Mutating a nanobody against a Meloidogyne PAZ domain-containing protein

Target, the PAZ domain-containing protein (possibly one domain of it): MVLLIDECAKILKCSTTSLRYQLIHPSNRDKILKQLKGKKLKTTYLDTNGFSKTLFFDDLSRQGANSILAYGRLSSPFNIIVAAHFYARHRIRLNHPYHLCVVEKHSHEDRYYPLELLELAEEEHLTGWMANIFIDKTTKT

Starting nanobody and initial reference, with sequential numbering: QVQLQESGGGLVQPGGSLRLSCAASGTIDGIVYSGWYRQAPGKERELVASIFFEELIIYAESVEGRFTISRDNVKNTLYLQMNSLKPEDTAMYYCRDFLGQSWGQGTQVTVSS

All structures and outcomes here are computed predictions about the interface, not measurements.

Q: What happens when the binder's CDR2 changes phenylalanine 53 to aspartate and leucine 56 to threonine?

A: The mutant ranks far worse. In the reference, Phe53 rests against target Tyr87 and Arg93, and Leu56 against target Asn66, Pro97 and Tyr98. Smaller, polar replacements plausibly cover these surfaces poorly, but the mutant has no reliable pose to inspect.

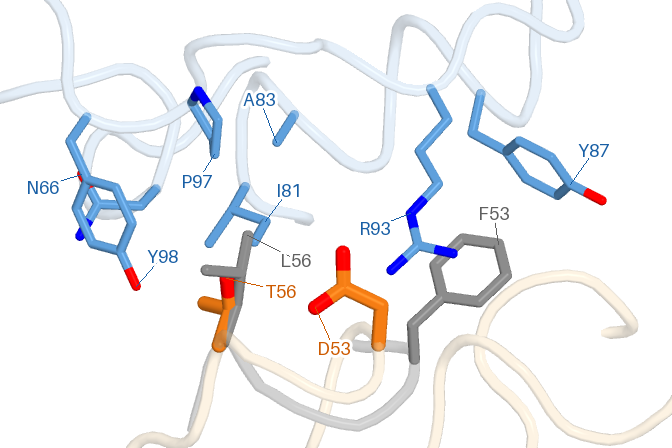
Leucine 56 to threonine and phenylalanine 53 to aspartate, overlaid on the reference pose near target Asn66, Tyr87, Arg93 and Tyr98, with old side chains gray, new ones orange and target residues blue. In every panel, a dashed line is a polar contact in that particular model; the text follows the consensus of the predictions, so the two can differ.

Q: What about arginine 96 to tyrosine with leucine 99 to valine, in CDR3?

A: The calculation strongly disfavors them. Binder Arg96 lies against target Pro77 and hydrogen-bonds to its backbone, while Leu99 meets target Tyr87 and Ala88. Tyrosine is stiffer than arginine and valine shorter than leucine, but without a dependable pose neither can be singled out.

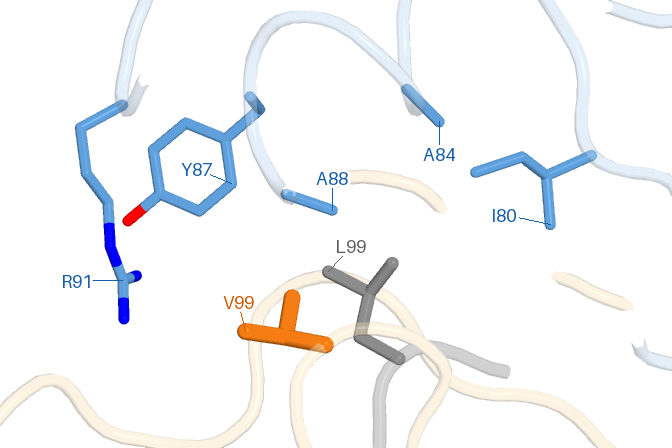
Leucine 99 to valine, near target Ala84, Tyr87 and Ala88.

Q: How do phenylalanine 52 to glutamate and leucine 56 to methionine fare in CDR2?

A: This mutant is predicted to bind far worse. Binder Phe52 covers Ala83, Ala84 and Tyr87 on a target helix. Methionine keeps position 56 hydrophobic, so a charge on that nonpolar patch is the likelier problem, though the mutant's placement is uncertain.

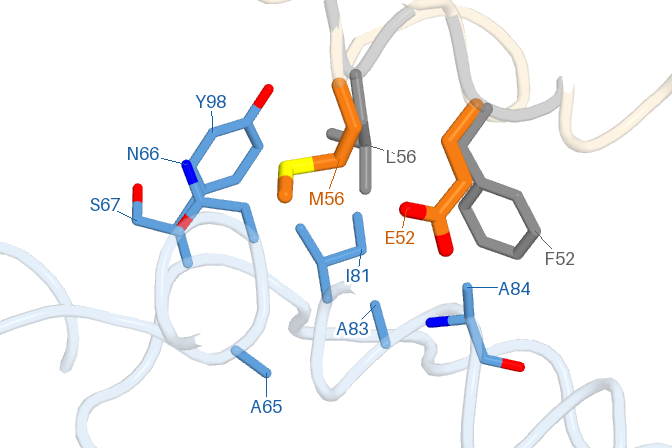
Leucine 56 to methionine and phenylalanine 52 to glutamate, overlaid on the reference pose near target Asn66, Ala83, Ala84 and Tyr98.

Q: And phenylalanine 52 to valine with leucine 99 to methionine?

A: They underperform badly in silico, yielding no trustworthy complex. Both binder positions border target Tyr87 in the reference, and both stay hydrophobic, which suggests that shape matters as well as greasiness.

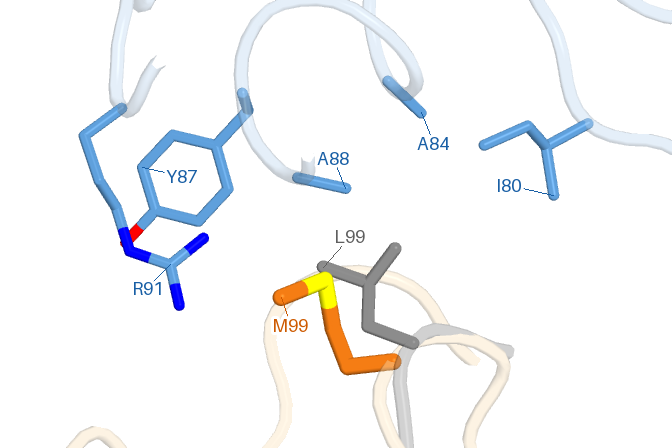
Leucine 99 to methionine, overlaid on the reference pose near target Tyr87 and Ala88.

Q: What follows from phenylalanine 53 to tyrosine and glutamate 54 to tyrosine?

A: The pair ranks far worse and cannot be placed with confidence. Binder Glu54 only grazes target Arg93, which Phe53 leans against. An added hydroxyl, a second bulky ring or the lost negative charge could each be responsible.

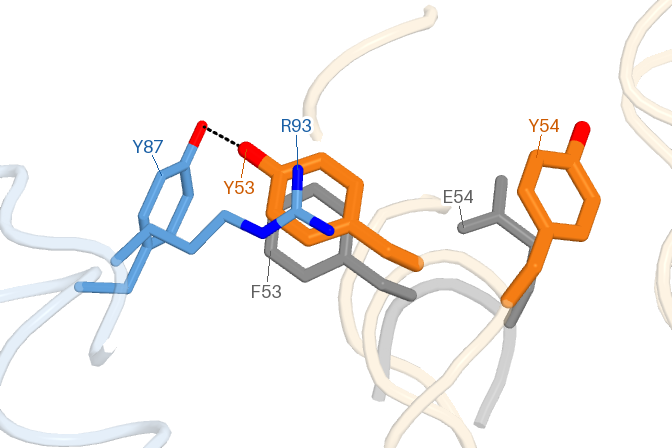
Phenylalanine 53 to tyrosine and glutamate 54 to tyrosine, near target Tyr87 and Arg93.

Q: What do serine 34 to methionine, in CDR1, and leucine 56 to isoleucine do?

A: The mutant outperforms the reference in silico and replaces it, so both mutations carry forward. Binder Ile56 keeps target Asn66 and Pro97 and trades Tyr98 for Ile81. Elsewhere, binder Asp29 gains a hydrogen bond to target Tyr87, and Glu55 a backbone hydrogen bond with target Tyr98. Position 34 has no consistent target contact before or after. Isoleucine's branching may seat the loop better, though methionine could help indirectly.

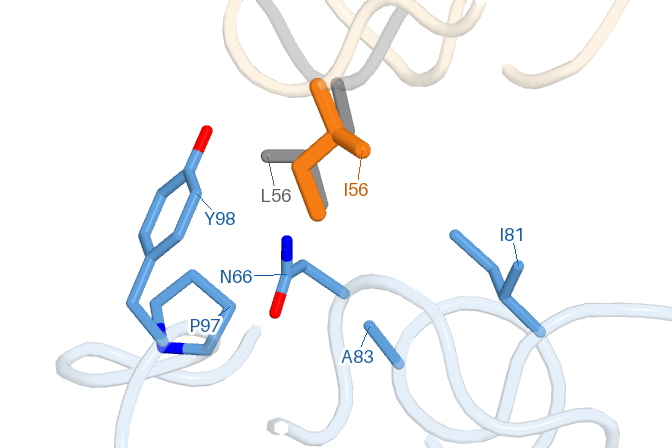
Leucine 56 to isoleucine, near target Asn66, Ile81, Pro97 and Tyr98.

Q: How does the calculation treat phenylalanine 53 to serine with phenylalanine 98 to leucine?

A: It strongly disfavors them. Binder Ser53 hydrogen-bonds to target Arg93 but gives up the ring's packing, and Leu98 hardly reaches target Ile80, which Phe98 covered. Binder Asp29, Tyr37 and Glu55 also lose polar links to target Tyr87, Ser76 and Arg93, respectively. Removing both rings seems to loosen the wider interface.

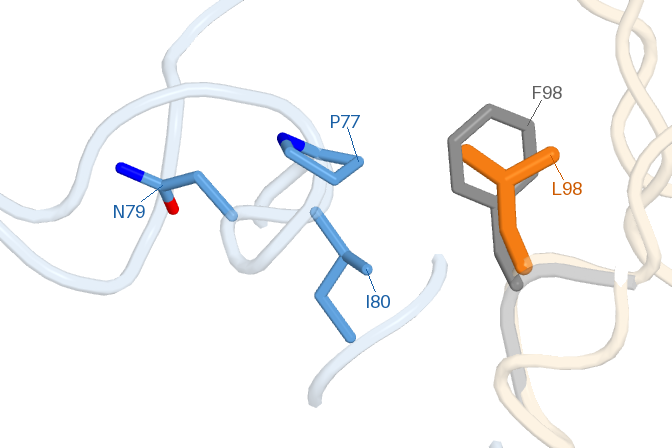
Phenylalanine 98 to leucine, near target Pro77, Asn79 and Ile80.

Q: Where do tyrosine 33 to glutamine, in CDR1, and leucine 99 to tyrosine lead?

A: The mutant ranks worse. Binder Gln33 preserves Tyr33's hydrogen bond to the backbone of target Ile81 and its packing with Ile81 and Ala84, but loses Ile80. Binder position 99 moves from target Tyr87 to Ile80 and Ala88. Binder Val32 gains target Ala88, framework Tyr37 exchanges target Ser76 for Pro77 and Phe78, and Asp29 loses target Tyr87 and Arg91. The new contacts apparently do not repay the losses.

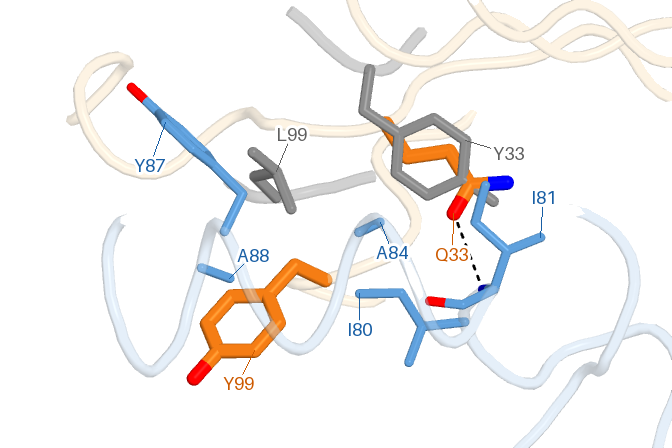
Tyrosine 33 to glutamine and leucine 99 to tyrosine, near target Ile80, Ile81, Ala84 and Ala88.

Q: What about phenylalanine 52 to tyrosine together with leucine 99 to tyrosine?

A: Predicted binding is far worse, and no clear pose emerges. Binder Phe52 sits against target Ile81, Ala83, Ala84 and Tyr87, where a hydroxyl may lack room or a partner. Tyr99 still allowed a pose in the previous mutant, which casts suspicion on Tyr52 without isolating it.

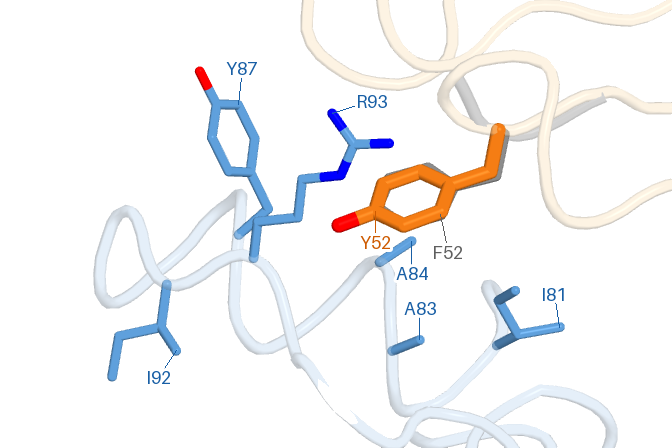
Phenylalanine 52 to tyrosine, near target Ile81, Ala83, Ala84 and Tyr87.

Q: What comes of aspartate 29 to serine, in CDR1, with phenylalanine 52 to arginine?

A: The calculation heavily disfavors this mutant, which docks differently. Binder Ser29 loses Asp29's hydrogen bond to target Tyr87 and salt bridge with Arg91. Binder Arg52 leaves the nonpolar patch for target Phe56, Asp58 and the backbone of Lys105. The original site probably accommodates its charge poorly.

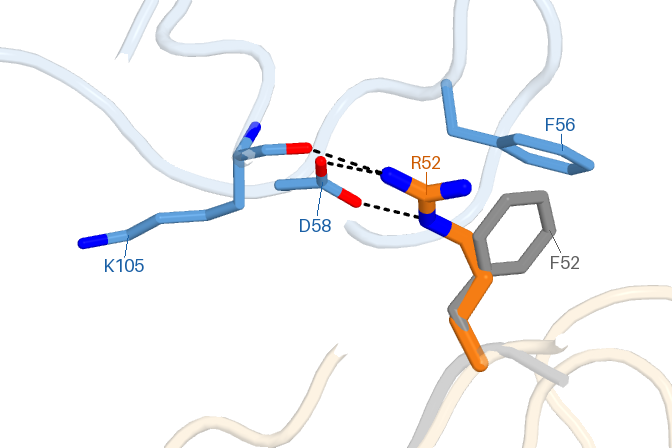
Phenylalanine 52 to arginine, with the binders superimposed, near target Phe56, Asp58 and Lys105.

Q: How do valine 32 to tyrosine, in CDR1, and isoleucine 56 to leucine compare with the reference?

A: They rank far worse, without a credible pose. Leu56 was compatible with the starting complex, so the stronger suspect is Tyr32. Binder Val32 already touches target Tyr87, and a large ring may crowd it.

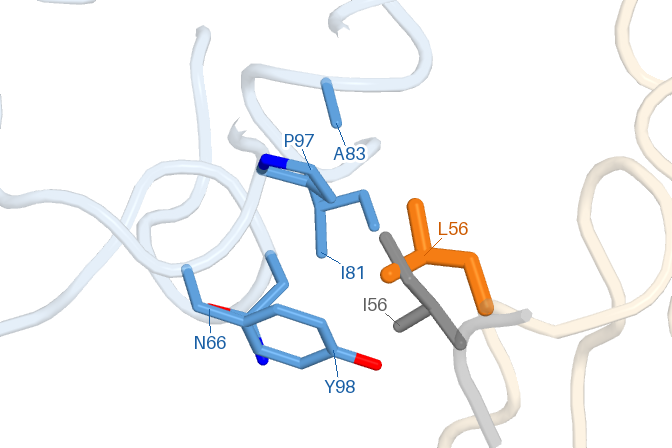
Isoleucine 56 to leucine, near target Asn66, Ile81 and Pro97.

Q: And phenylalanine 53 to histidine with isoleucine 56 to tyrosine?

A: The mutant falls far behind in silico, and its position is unresolved. Histidine offers target Tyr87 and Arg93 a smaller, more polar ring, while tyrosine may be too bulky between target Asn66, Ile81 and Pro97. Either could account for the result.

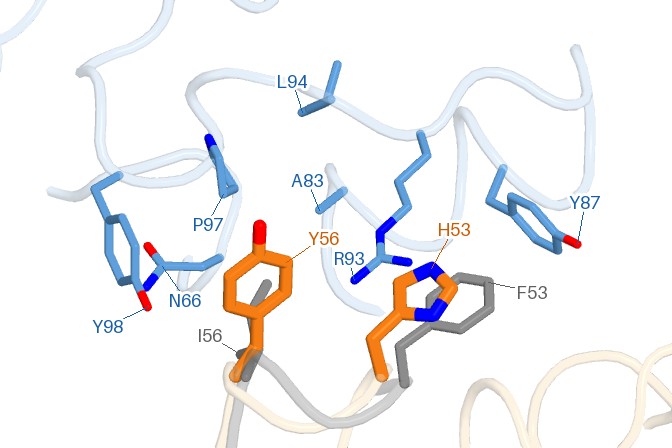
Isoleucine 56 to tyrosine and phenylalanine 53 to histidine, near target Asn66, Tyr87, Arg93 and Pro97.

Q: What happens with aspartate 29 to serine and arginine 96 to methionine?

A: The mutant ranks about level with the reference, which is kept. Binder Ser29 again drops the polar links to target Tyr87 and Arg91. Met96 loses the backbone hydrogen bond to target Pro77 but still lies against it, and Leu99 picks up target Ala88. Those polar links look dispensable, which points to Arg52 as the cause of the earlier change in docking.

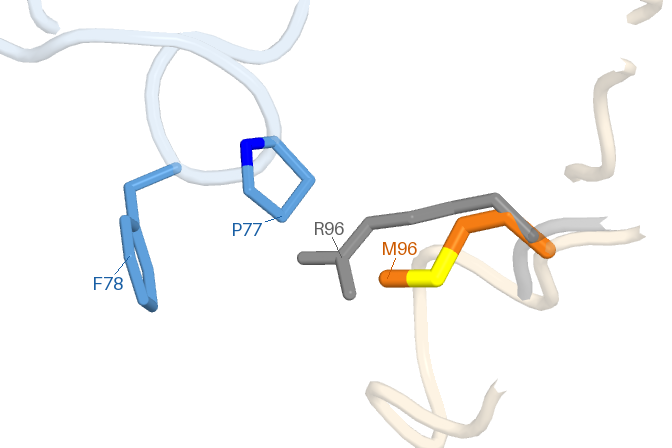
Arginine 96 to methionine, near target Pro77 and Phe78.

Q: What is the effect of tyrosine 33 to phenylalanine with phenylalanine 53 to glycine?

A: They are predicted to bind far worse, with no settled pose. Binder Phe33 lacks the hydroxyl that presumably bonds to the backbone of target Ile81. Gly53 leaves no side chain for target Tyr87 and Arg93 and may make the loop floppier. The two effects cannot be separated.

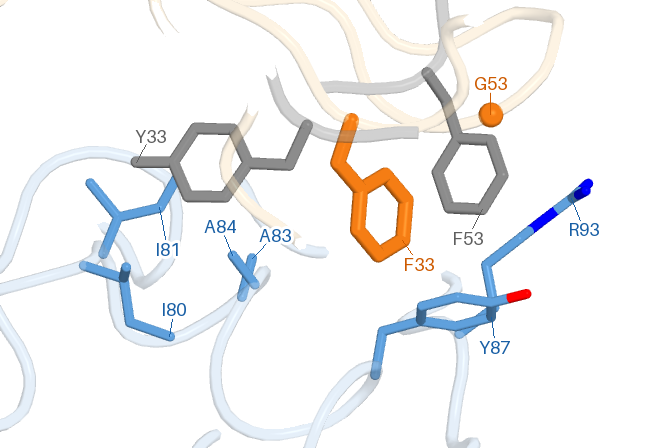
Tyrosine 33 to phenylalanine and phenylalanine 53 to glycine, near target Ile81, Tyr87 and Arg93.

Q: How about glycine 30 to serine, in CDR1, and isoleucine 58 to asparagine, in CDR2?

A: The calculation favors this mutant, and it becomes the reference with both mutations. Binder Ile58 only brushed target Asn66 and Ile81, whereas Asn58 hydrogen-bonds to the backbone of Asn66. An amide plausibly suits this loop edge better. Position 30 makes no lasting contact either way, though serine may contribute through loop shape. The gain comes despite binder Asp29 losing target Tyr87 and Arg91.

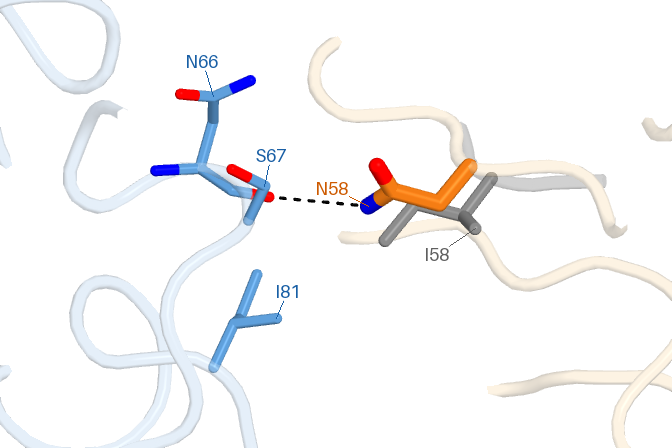
Isoleucine 58 to asparagine, near target Asn66, Ser67 and Ile81.

Q: What do glycine 100 to serine and glutamine 101 to glycine do in CDR3?

A: They underperform in silico. Binder position 100 has no regular target contact in either form, and Gly101 loses only a faint touch on target Phe78. The contacts do not explain the result; moving the glycine may alter the loop's shape.

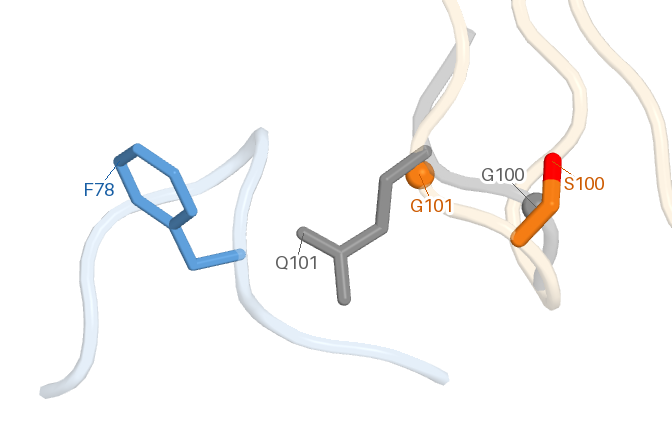
Glutamine 101 to glycine and glycine 100 to serine, near target Phe78.

Q: How do glutamate 55 to aspartate and asparagine 58 to threonine fare?

A: The mutant ranks worse. Binder Asp55 retains the salt bridge with target Arg93 and the backbone hydrogen bond with Tyr98, and binder Glu54 adds a salt bridge to Arg93. Thr58, however, loses the bond to target Asn66. That loss is the likelier cause, although the shorter acid may also contribute.

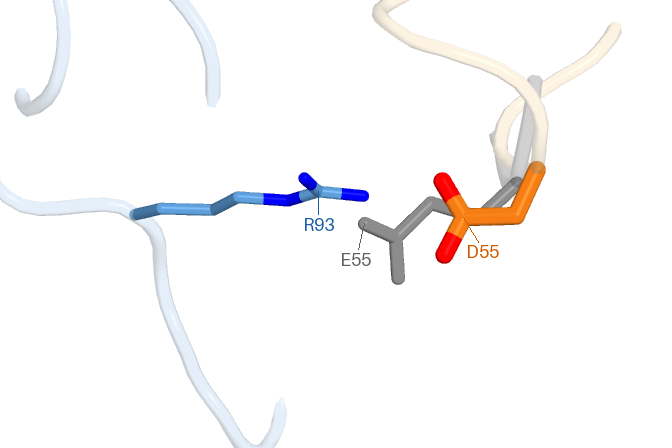
Glutamate 55 to aspartate, near target Arg93.

Q: What follows from phenylalanine 53 to aspartate with arginine 96 to serine?

A: The mutant is strongly disfavored by the calculation. Binder Asp53 contacts target Arg93 and forms a salt bridge with it, but gives up Tyr87, while Glu55 loses its own bridge to Arg93. Ser96 no longer holds target Pro77, though binder Gln101 gains Phe78. In effect, one salt bridge replaces another while packing is lost at both mutated sites.

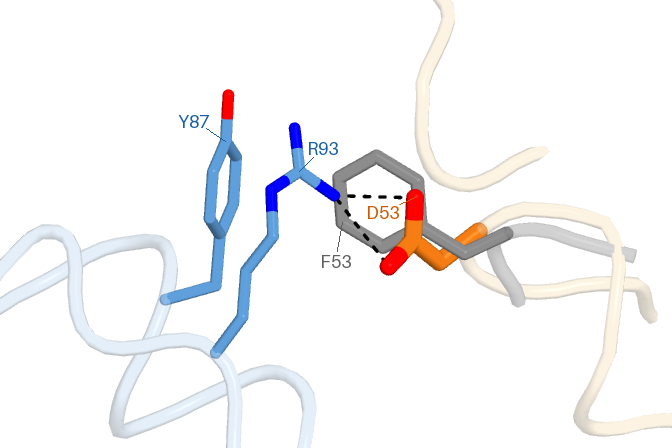
Phenylalanine 53 to aspartate, near target Tyr87 and Arg93.

The best design overall carries glycine 30 to serine, serine 34 to methionine, leucine 56 to isoleucine and isoleucine 58 to asparagine. It ranks far better than the start, and its interface is predicted with confidence.

Final nanobody: QVQLQESGGGLVQPGGSLRLSCAASGTIDSIVYMGWYRQAPGKERELVASIFFEEIINYAESVEGRFTISRDNVKNTLYLQMNSLKPEDTAMYYCRDFLGQSWGQGTQVTVSS

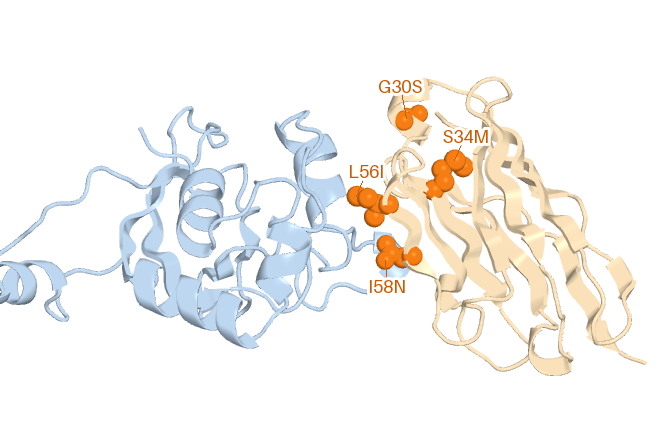
The whole final complex, with the target pale blue, the binder pale orange and side chains that differ from the start as orange spheres.

What does this target want from a binder? The predictions favor a close-fitting, largely aromatic core: binder Phe52 over target Ala83, Ala84 and Tyr87, Phe53 against Tyr87 and Arg93, and compact Val32 beside Tyr87. Binder Tyr33 and Phe98 cover target Ile80, with Tyr33 also bonding to the backbone of Ile81. Around target Ser76 and Pro77, the favored designs keep framework Tyr37 and Trp103 and a long, flexible side chain at 96, where methionine appears tolerable in place of arginine.

Along CDR2, the predictions favor an acid at 55 for target Arg93, isoleucine at 56 against target Asn66, Ile81 and Pro97, and asparagine at 58 for the backbone of Asn66. Binder Ser30 and Met34 accompany the gains without a clear role, and Asp29's contacts seem optional.

The predictions argue against exchanging core packing for polar contacts, adding bulk at 32 or 56, and above all replacing Phe52 or Phe53, since every mutant that changes either ranks far worse. Because all mutations come in pairs, these preferences for individual positions remain inferences.